# Recognition of RsfS by a nanobody

RsfS is a bacterial ribosomal silencing factor that keeps the two ribosomal subunits from joining. The target here comes from the Terrabacteria group, and the sequence may represent one domain of the protein. The site spans several β-strands together with nearby loops and helical segments, and it mixes hydrophobic, polar and charged residues.

Target sequence: MFTRNVYNLNMSKSTILENYARMVTDIASENLGEEIVLLDTGEISLFSEFSILITGQTDRHLESLSQKIMREMKKSGNKIHHKEGSGKTGWILLDYFGLSVHILLDEKRNNYDLESLWSSAKEIVRIH

The binder is a nanobody (VHH) of 112 residues, with three recognition loops, CDR1 to CDR3.

Starting binder sequence: EVQLVESGGGLVQAGGSLRLSCVASGITLSLFNMAWYRQPPGNERDWVATILRDLTSYADSVKGRFTVSRDNAKNTLYLQMNSLEPEDTATYYCWDIARDIWGQGTLVTVSS

The predicted pose of the binder on its target:
């Protein structure tokens, strides 16, 4: 039975991008990421319609999460635009067009008041 | 590979203004996470402001008085400081958060 026109016919770019964002939160959760938050940042950022925060436990865990996310995103046809940081620095940014993924040690997330950058954003998902 | 050099510090009267610059060199860094910190004499280093692409956040003590901005063409981060008070006296540092690279600092002295 054909159902493409019912579910996908008029999907906006925003909806498609939200689906990618939700996939990233699932990957993070399945790979032991913690305090995973998906934010609608389209009203506060010109560059990111969605932003995701993920806490990792160690330098190596940050790298593992980033590699898994990049691999699965590439398999789904979403090539990374820009990558910054490393597990060693405690903060990795994966920048997909319209979607920003932040993977951080708890220290970086809490000690630098980084979530204040998104204080007016709408929270879509939170996974503990 | 990335170097950060702050400038623009000096002596200024209370109520005055000063603009600090932080010039980044190395690879072009058009989309990076930067912060301003300050260290008052005899005290620990305090967070002042953060910029991530087009998002900004400020410490409560400087909100409304300080503005961070960036000129990507010049690889330069700015801190505009208005309505300066003696308690703003400090060495100001820029920090590339993602690479964990600090500048050398620039001294701001606000006299009463």
């Amino acid at each position: 039975m054909f159902t493409r026109n019912v579910y996908n016919l008029n999907m906006s770019k925003s909806t498609i991008l939200e689906n990618y964002a939700r996939m990233v939160t699932d990957i993070a959760s399945e790979n032991l990421g913690e305090e995973i938050v998906l934010l609608d940042t389209g009203e506060i950022s010109l560059f990111s319609e969605f932003s995701i925060l993920i806490t990792g436990q160690t330098d190596r865990h940050l790298e593992s999460l980033s590699q898994k996310i990049m691999r699965e995103m590439k398999k789904s046809g979403n090539k990374i635009h820009h990558k910054e940081g490393s597990g060693k620095t405690g903060w990795i940014l994966l920048d997909y067009f319209g979607l920003s993924v932040h993977i951080l040690l708890d220290e970086k997330r809490n000690n630098y008041d980084l979530e204040s950058l998104w204080s007016s954003a709408k929270e879509i998902v939170r996974i503990h | 590979e990335v170097q950060l050099v702050e400038s623009g510090g000096g002596l200024v009267q209370a109520g005055g203004s000063l603009r600090l610059s932080c010039v980044a060199s190395g690879i072009t860094l058009s989309l990076f996470n930067m912060a301003w910190y300050r260290q008052p004499p005899g005290n620990e280093r305090d967070w002042v402001a953060t910029i991530l692409r087009d998002l900004t956040s400020y410490a409560d003590s400087v909100k409304g008085r300080f503005t961070v901005s960036r000129d990507n063409a010049k690889n330069t981060l700015y801190l505009q400081m208005n309505s300066l008070e003696p308690e703003d006296t400090a060495t100001y540092y820029c920090w590339d958060i993602a690479r964990d690279i600090w500048g050398q600092g620039t001294l701001v002295t606000v006299s009463s």

Residues are numbered sequentially along each chain, without an antibody numbering scheme. All structures and binding effects described here come from prediction, and none from measurement. At each step, a script introduces one or more mutations into the best design so far, called the reference. The first reference is the starting binder, which the modeling cannot place on RsfS with confidence.

## Step 1: p.Arg53Ile

For the p.Arg53Ile variant, the predicted verdict is an improved binder. With arginine at this CDR2 position there is no reliable complex to inspect. With isoleucine there is one, and the new side chain rests against the target's Phe47 and Leu93. A plausible reading is that these nonpolar residues welcome a hydrocarbon group more than a long, charged one that is costly to strip of water. The variant becomes the reference.

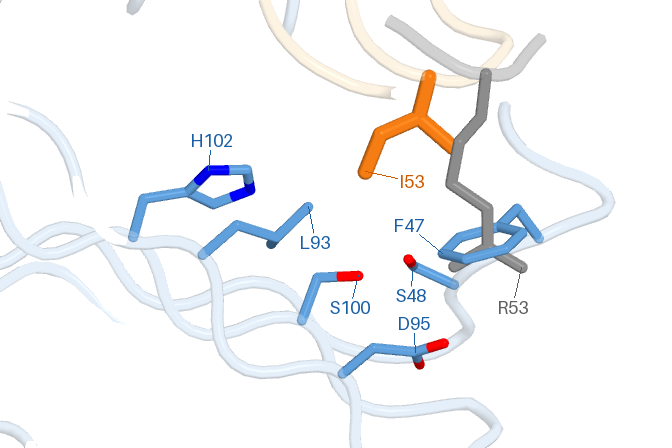
The p.Arg53Ile mutation near the target's Phe47 and Leu93, with the old side chain in gray, the new one in orange and target residues in blue. Throughout, dashed lines are the polar contacts of just the one model drawn; the text goes by what most predictions agree on, which may be fewer bonds.

## Step 2: p.Ile53Val

Modeling suggests that, upon p.Ile53Val, the binder loses affinity for RsfS. Where Ile53 lay against the target's Phe47 and Leu93, the valine variant has no dependable placement. Valine is also hydrophobic and β-branched but is one carbon shorter, so reach appears to matter here. Ile53 stays.

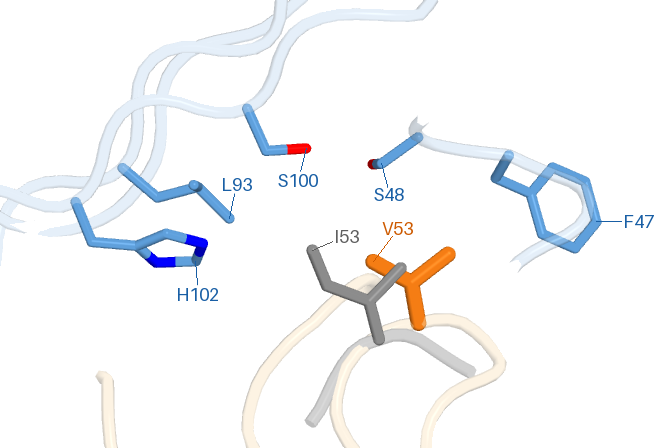
Position 53 in p.Ile53Val, with the target's Phe47, Leu93 and His102.

## Step 3: p.Ser57Asp

If we introduce p.Ser57Asp, we can expect much looser binding. Ser57 of CDR2 sits against the target's Leu117, and with aspartate the binding mode becomes uncertain. A carboxylate is probably a poor neighbor for leucine, which offers nothing to replace its lost hydration. The mutation is discarded.

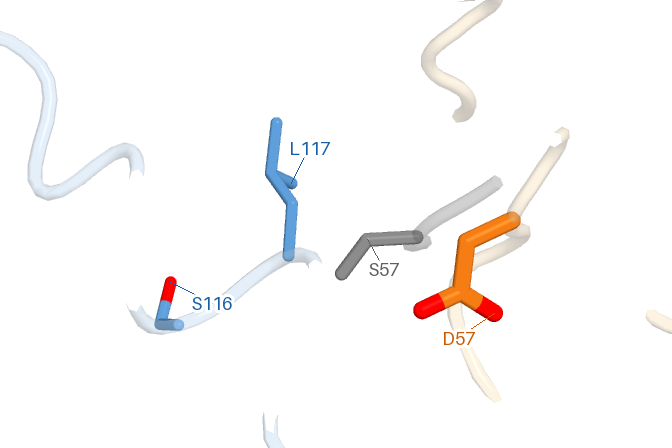
The p.Ser57Asp mutation beside the target's Ser116 and Leu117.

## Step 4: p.Phe32Tyr and p.Ser57Asp

For the variant combining p.Phe32Tyr and p.Ser57Asp, the computed verdict is a severely impaired binder. In the reference, Phe32 of CDR1 lies across the target's Glu84, Gly85, Trp91, Ile92 and Leu93, while Ser57 meets Leu117. The double mutant yields no trustworthy complex. Asp57 does the same alone, so we learn only that Tyr32 fails to rescue it. Neither mutation is kept.

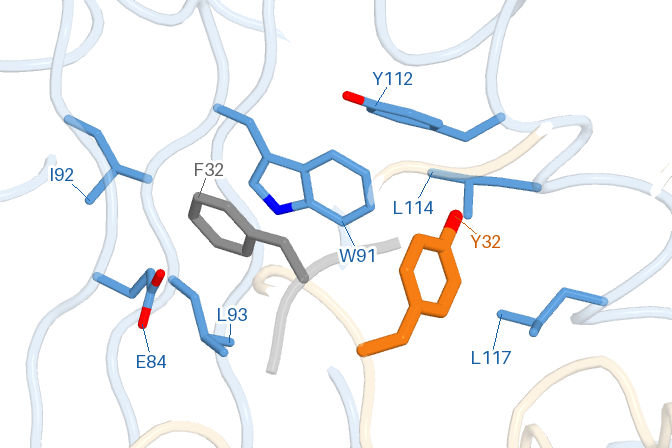
The p.Phe32Tyr mutation among the target's Glu84, Trp91, Ile92 and Leu93.

## Step 5: p.Asn33Trp and p.Ile97Ala

With p.Asn33Trp and p.Ile97Ala together, the models indicate a large gain in affinity. Asn33 of CDR1 touches only the target's Trp91, whereas Trp33 also reaches Leu104, Lys108 and Leu114. In CDR3, Ala97 gives up the contact that isoleucine made with the target's Tyr112 but preserves the backbone hydrogen bond to Lys108.

A broad indole ring is well suited to bridging aromatic and aliphatic surfaces, and the smaller alanine may leave it room. The gain nevertheless belongs to the pair, since neither mutation is tested alone. Both enter the reference.

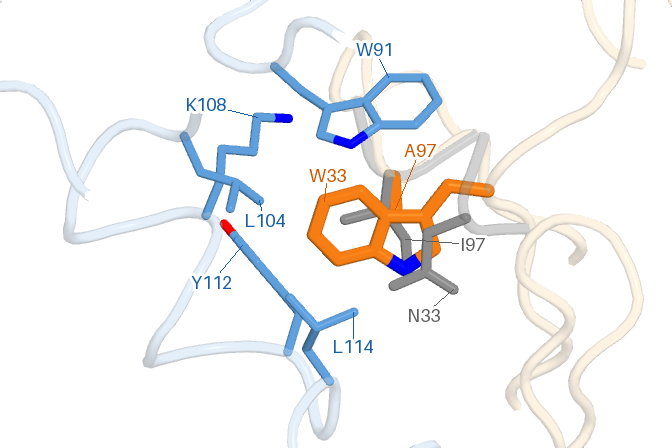
The p.Asn33Trp and p.Ile97Ala mutations with the target's Trp91, Leu104, Lys108, Tyr112 and Leu114.

## Step 6: p.Leu55Gln

Introducing p.Leu55Gln is expected to loosen binding greatly. Leu55 of CDR2 nestles among the target's Ile44, Ser45, Leu117 and Trp118. Glutamine forms a hydrogen bond to the Ile44 backbone but packs against Leu117 alone. Elsewhere, the binder's Thr50 parts from Leu117 and its Ser57 no longer presses against Ser116. The new polar bond seems poor compensation for a filled hydrophobic niche, and Leu55 is retained.

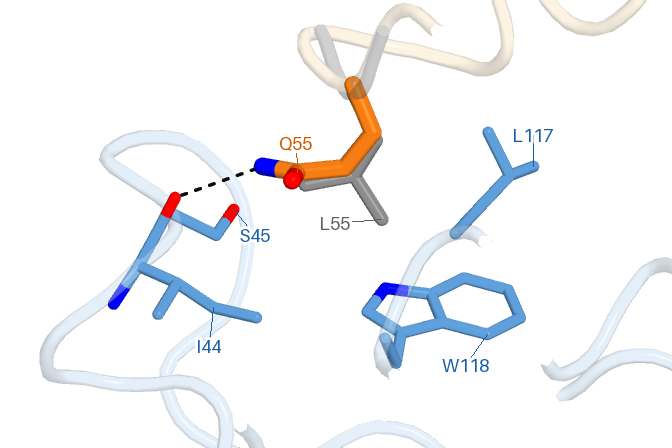
The p.Leu55Gln mutation amid the target's Ile44, Ser45, Leu117 and Trp118.

## Step 7: p.Ser57Ile

For p.Ser57Ile, the modeled verdict is a greatly impaired binder. In the present reference, Ser57 both touches and hydrogen-bonds to the target's Ser116. Isoleucine contacts Ser116 and Leu117 but has no hydroxyl to make that bond. The binder's Trp33 picks up Tyr112, while its framework residue Trp47 loses Asp113. Taken with the aspartate result, this suggests a position suited to a small, neutral, polar side chain. Serine stays.

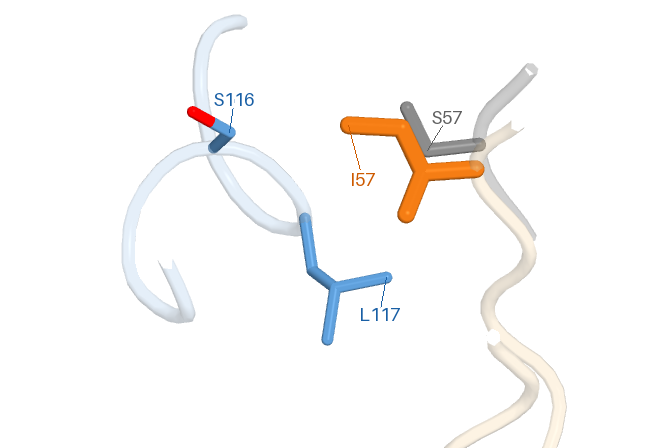
The p.Ser57Ile mutation next to the target's Ser116 and Leu117.

## Step 8: p.Arg99His

Modeling suggests that, upon p.Arg99His, the binder roughly retains its affinity. Arg99 of CDR3 only grazes the target's Thr89 and Lys108, and histidine only grazes Thr89. Nearby, the binder's Ala97 trades its backbone hydrogen bond to Lys108 for contact with Trp91. So peripheral a side chain probably contributes little in either form. With no clear advantage, the reference keeps Arg99.

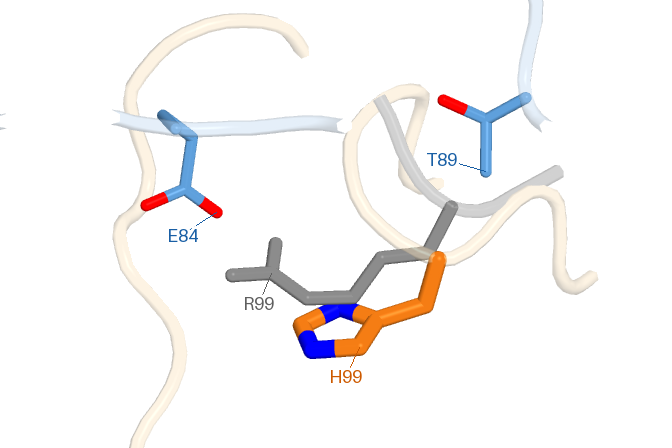
The p.Arg99His mutation near the target's Glu84 and Thr89, with the old binder superposed on the new pose.

## Step 9: p.Ser30Asp and p.Ile53Tyr

If we introduce p.Ser30Asp and p.Ile53Tyr, the prediction is steady binding. Ser30 of CDR1 brushes the target's Glu84, while Asp30 makes no lasting contact. Tyr53 stays on the target's Phe47 and exchanges Leu93 for Ser100. The binder's Trp33 gains Tyr112, and its Phe32 loses Trp91. Position 53 seems able to accommodate an aromatic ring, although opposing effects of the two mutations could be canceling. The reference is unchanged.

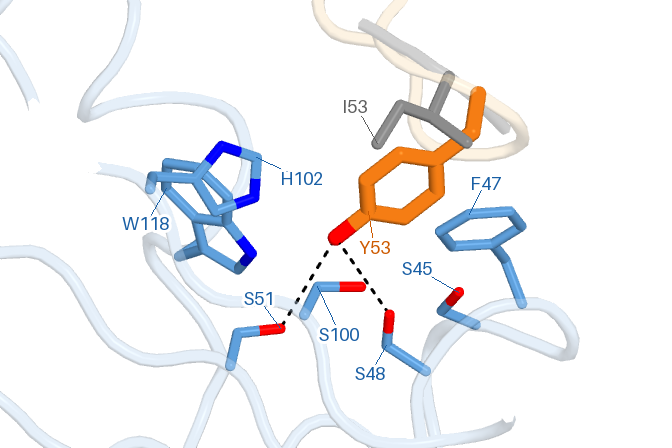
The p.Ile53Tyr mutation with the target's Phe47, Ser100 and His102.

## Step 10: p.Leu55Val

The predicted verdict on p.Leu55Val is a much poorer binder. Valine touches the same target residues as leucine, namely Ile44, Ser45, Leu117 and Trp118, and the only contact lost is the packing of the binder's Ser57 against Ser116. The contacts do not explain so large an effect. Since glutamine also fares badly, the niche may need both the nonpolar character and the shape of leucine, which remains in place.

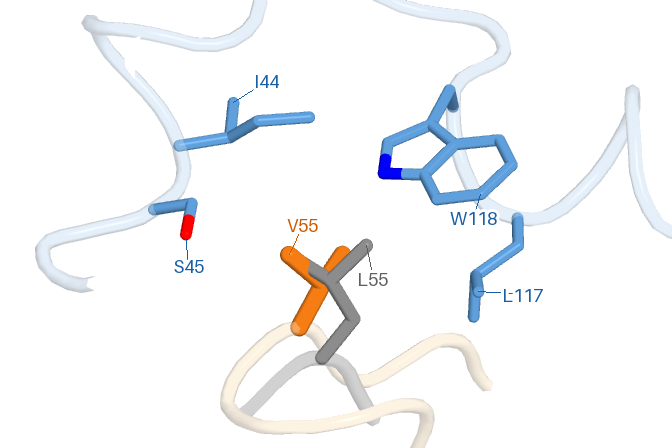
The p.Leu55Val mutation surrounded by the target's Ile44, Ser45, Leu117 and Trp118.

## Step 11: p.Trp33Tyr and p.Thr50Met

Upon p.Trp33Tyr and p.Thr50Met, the binder is modeled to lose much of its affinity. Tyr33 keeps the target's Trp91 and Leu114 and adds Tyr112, but no longer reaches Leu104 or Lys108. Met50 in CDR2 contacts the target's Leu117, as threonine does.

The disturbance spreads through the binder. Ala97 gains Trp91, but Trp47 loses Asp113, Ile53 loses Leu93, and Ser57 loses its hydrogen bond to Ser116. The smaller ring, the longer methionine or both may be responsible. Neither is adopted.

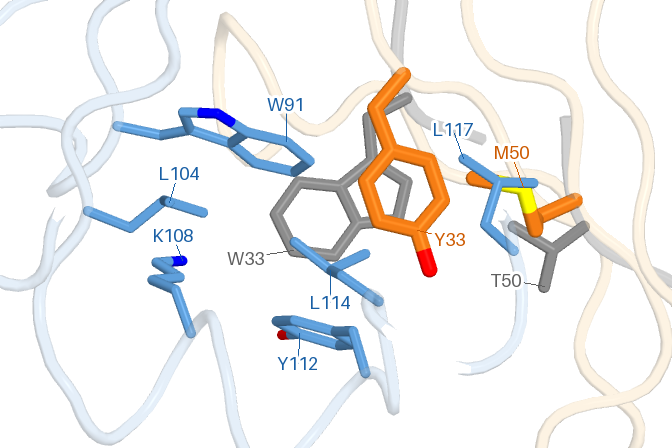
The p.Trp33Tyr and p.Thr50Met mutations with the target's Trp91, Leu104, Lys108, Tyr112, Leu114 and Leu117.

## Step 12: p.Phe32Met and p.Trp33Ala

Introducing p.Phe32Met and p.Trp33Ala leads to looser predicted binding. Met32 preserves the contacts of phenylalanine with the target's Glu84, Trp91 and Leu93. Ala33 holds on to Trp91 alone, leaving Leu104, Lys108 and Leu114. The binder's Trp47, Ile53 and Ser57 also lose their packing against Asp113, Leu93 and Ser116, respectively. Removal of the indole is a natural suspect, but the paired change cannot establish it. Both mutations are dropped.

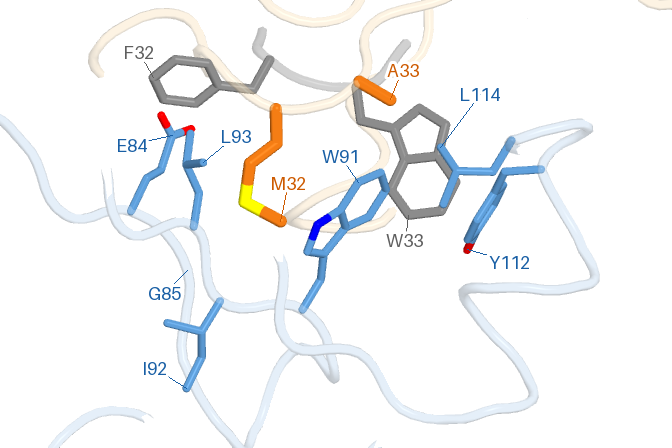
The p.Phe32Met and p.Trp33Ala mutations near the target's Glu84, Trp91, Leu93 and Leu114.

## Step 13: p.Ile53Val

For p.Ile53Val, now in the reference carrying Trp33 and Ala97, the computed verdict is an impaired binder. This time the complex can be inspected: valine keeps the target's Phe47 but falls short of Leu93. CDR1 rearranges, with the binder's Leu31 meeting Phe47, His82 and Leu93 while its Phe32 leaves Trp91 and Leu93. A loss in both backgrounds strengthens the inference that valine is too short. Ile53 stays.

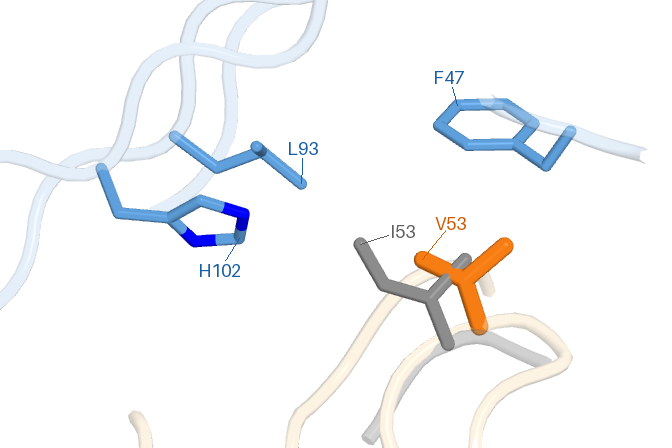
The p.Ile53Val mutation facing the target's Phe47, Leu93 and His102.

## Step 14: p.Asp54Leu and p.Ala98Gln

Modeling suggests that, upon p.Asp54Leu and p.Ala98Gln, affinity falls steeply. Asp54 of CDR2 lies against the target's Ser45 and Phe47, and it hydrogen-bonds to Ser45 and to the backbone of Leu46 and Phe47. Ala98 of CDR3 touches the target's Trp91 and makes a backbone hydrogen bond to Lys108. The variant cannot be positioned reliably.

A carboxylate is a good acceptor for the backbone amides of a loop, a role that the leucine side chain cannot fill. Glutamine might also crowd Trp91, and the two effects cannot be separated. The reference stands.

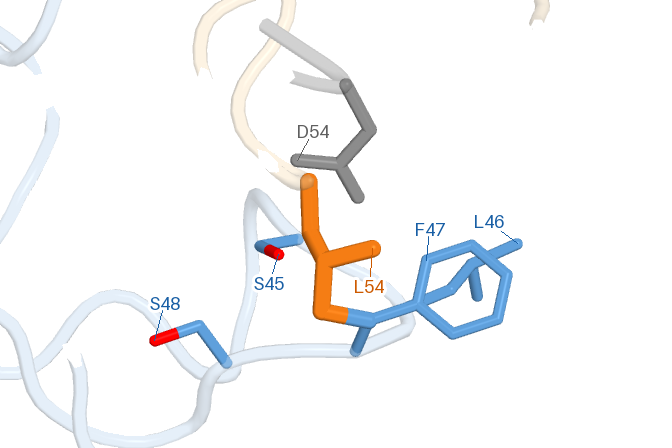
The p.Asp54Leu mutation beside the target's Ser45, Leu46, Phe47 and Ser48.

## Step 15: p.Leu52Lys

If we introduce p.Leu52Lys, far looser binding is expected. Leu52 of CDR2 leans on the target's Leu117 and Trp118, and with lysine no convincing complex emerges. The likely difficulty is that a group needing water or a polar partner is placed against a hydrophobic surface. Lysine is not carried forward.

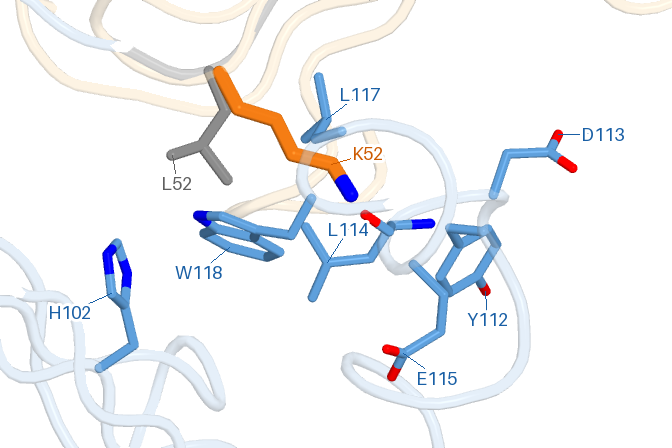
The p.Leu52Lys mutation near the target's His102, Leu117 and Trp118, with the variant superposed on the earlier design's pose.

## Step 16: p.Phe32Gly

For p.Phe32Gly, the predicted verdict is an improved binder. Phe32 lies against the target's Glu84, Trp91 and Leu93, whereas glycine merely skims Glu84 and Trp91. The binder's Leu31 now reaches Phe47, and its Ala97 gains Trp91 while losing the backbone hydrogen bond to Lys108. Its Asp96 comes close to the target's Glu84, a potentially repulsive pairing.

These contacts do not readily account for the gain. Removing the ring, or freeing the backbone, may let the loops settle more comfortably. A side chain can evidently touch the target extensively without being the best choice for its position. Gly32 joins the reference.

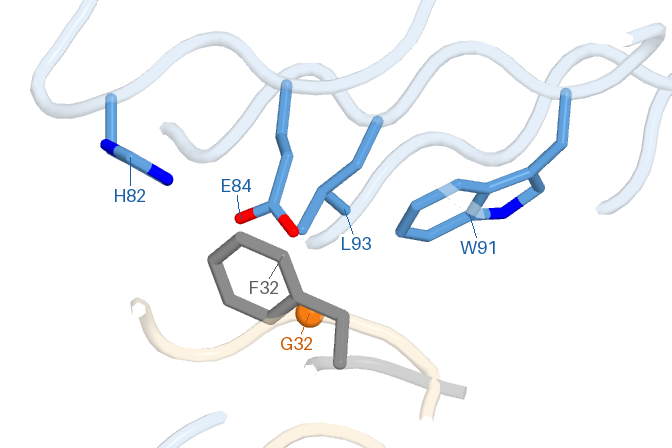
The p.Phe32Gly mutation with the target's His82, Glu84, Trp91 and Leu93.

## Step 17: p.Leu52Asn

The models indicate that, upon p.Leu52Asn, the binder loses affinity. In this reference, Leu52 contacts the target's Trp91, His102, Leu117 and Trp118, of which asparagine keeps only Leu117. The binder's Leu31 leaves Phe47 and forms a backbone hydrogen bond to Glu84, and its Asp96 is no longer close to Glu84. Even with that like-charge pairing relieved, the variant falls behind. As with lysine, polarity seems ill suited to this largely nonpolar pocket, and Leu52 is retained.

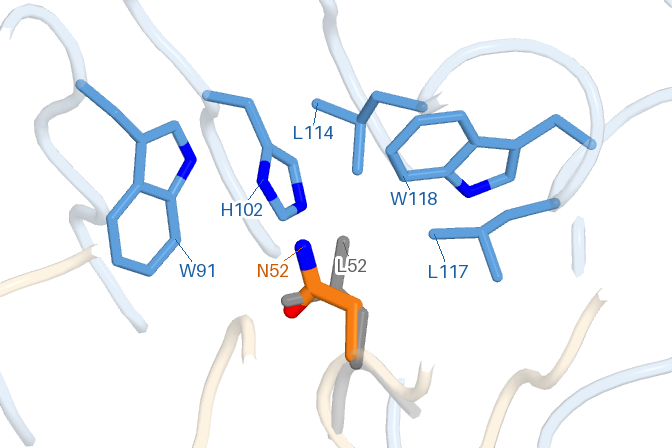
The p.Leu52Asn mutation among the target's Trp91, His102, Leu117 and Trp118.

## The resulting complex

The best design is the reference established in step 16, carrying p.Phe32Gly, p.Asn33Trp, p.Arg53Ile and p.Ile97Ala. It is predicted to bind far better than the starting nanobody, although confidence in its modeled interface is only moderate.

Final binder sequence: EVQLVESGGGLVQAGGSLRLSCVASGITLSLGWMAWYRQPPGNERDWVATILIDLTSYADSVKGRFTVSRDNAKNTLYLQMNSLEPEDTATYYCWDAARDIWGQGTLVTVSS

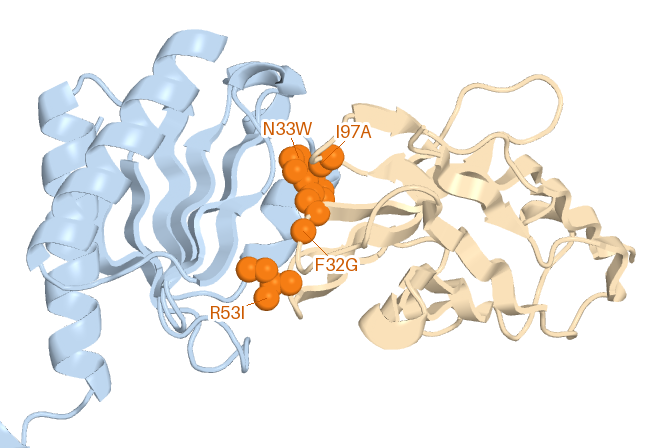
The whole final complex, with RsfS in pale blue, the binder in pale orange and the side chains that differ from the start as orange spheres.

## What RsfS asks of a binder

The predictions favor a hydrophobic center supplied largely by CDR2. Leucines at binder positions 52 and 55 cover the target's Leu117 and Trp118, and position 53 presents a side chain larger than valine to Phe47. Isoleucine serves there, and tyrosine appears tolerated in the one pairing tried. In CDR1, the models favor glycine over phenylalanine at 32. They also favor Trp33, spanning the target's Trp91, Leu104, Lys108 and Leu114, in combination with Ala97.

Polar contacts border this center. The binder's Ser57 hydrogen-bonds to Ser116, and its Asp54 engages the loop from Ser45 to Phe47, though Asp54 is never varied alone. The final model also shows a hydrogen bond from the binder's Ser30 to Glu84 and a salt bridge from its Asp100 to Lys108, neither tested in isolation. Position 99 accepts arginine or histidine about equally.

The predictions argue against polar or charged replacements at 52, glutamine or valine at 55, arginine or valine at 53, and aspartate or isoleucine at 57. They also disfavor both paired changes that remove Trp33, and the pairing of Leu54 with Gln98. Overall, they favor nonpolar side chains of the right size and shape at the center, with hydrogen-bonding partners preserved at the rim.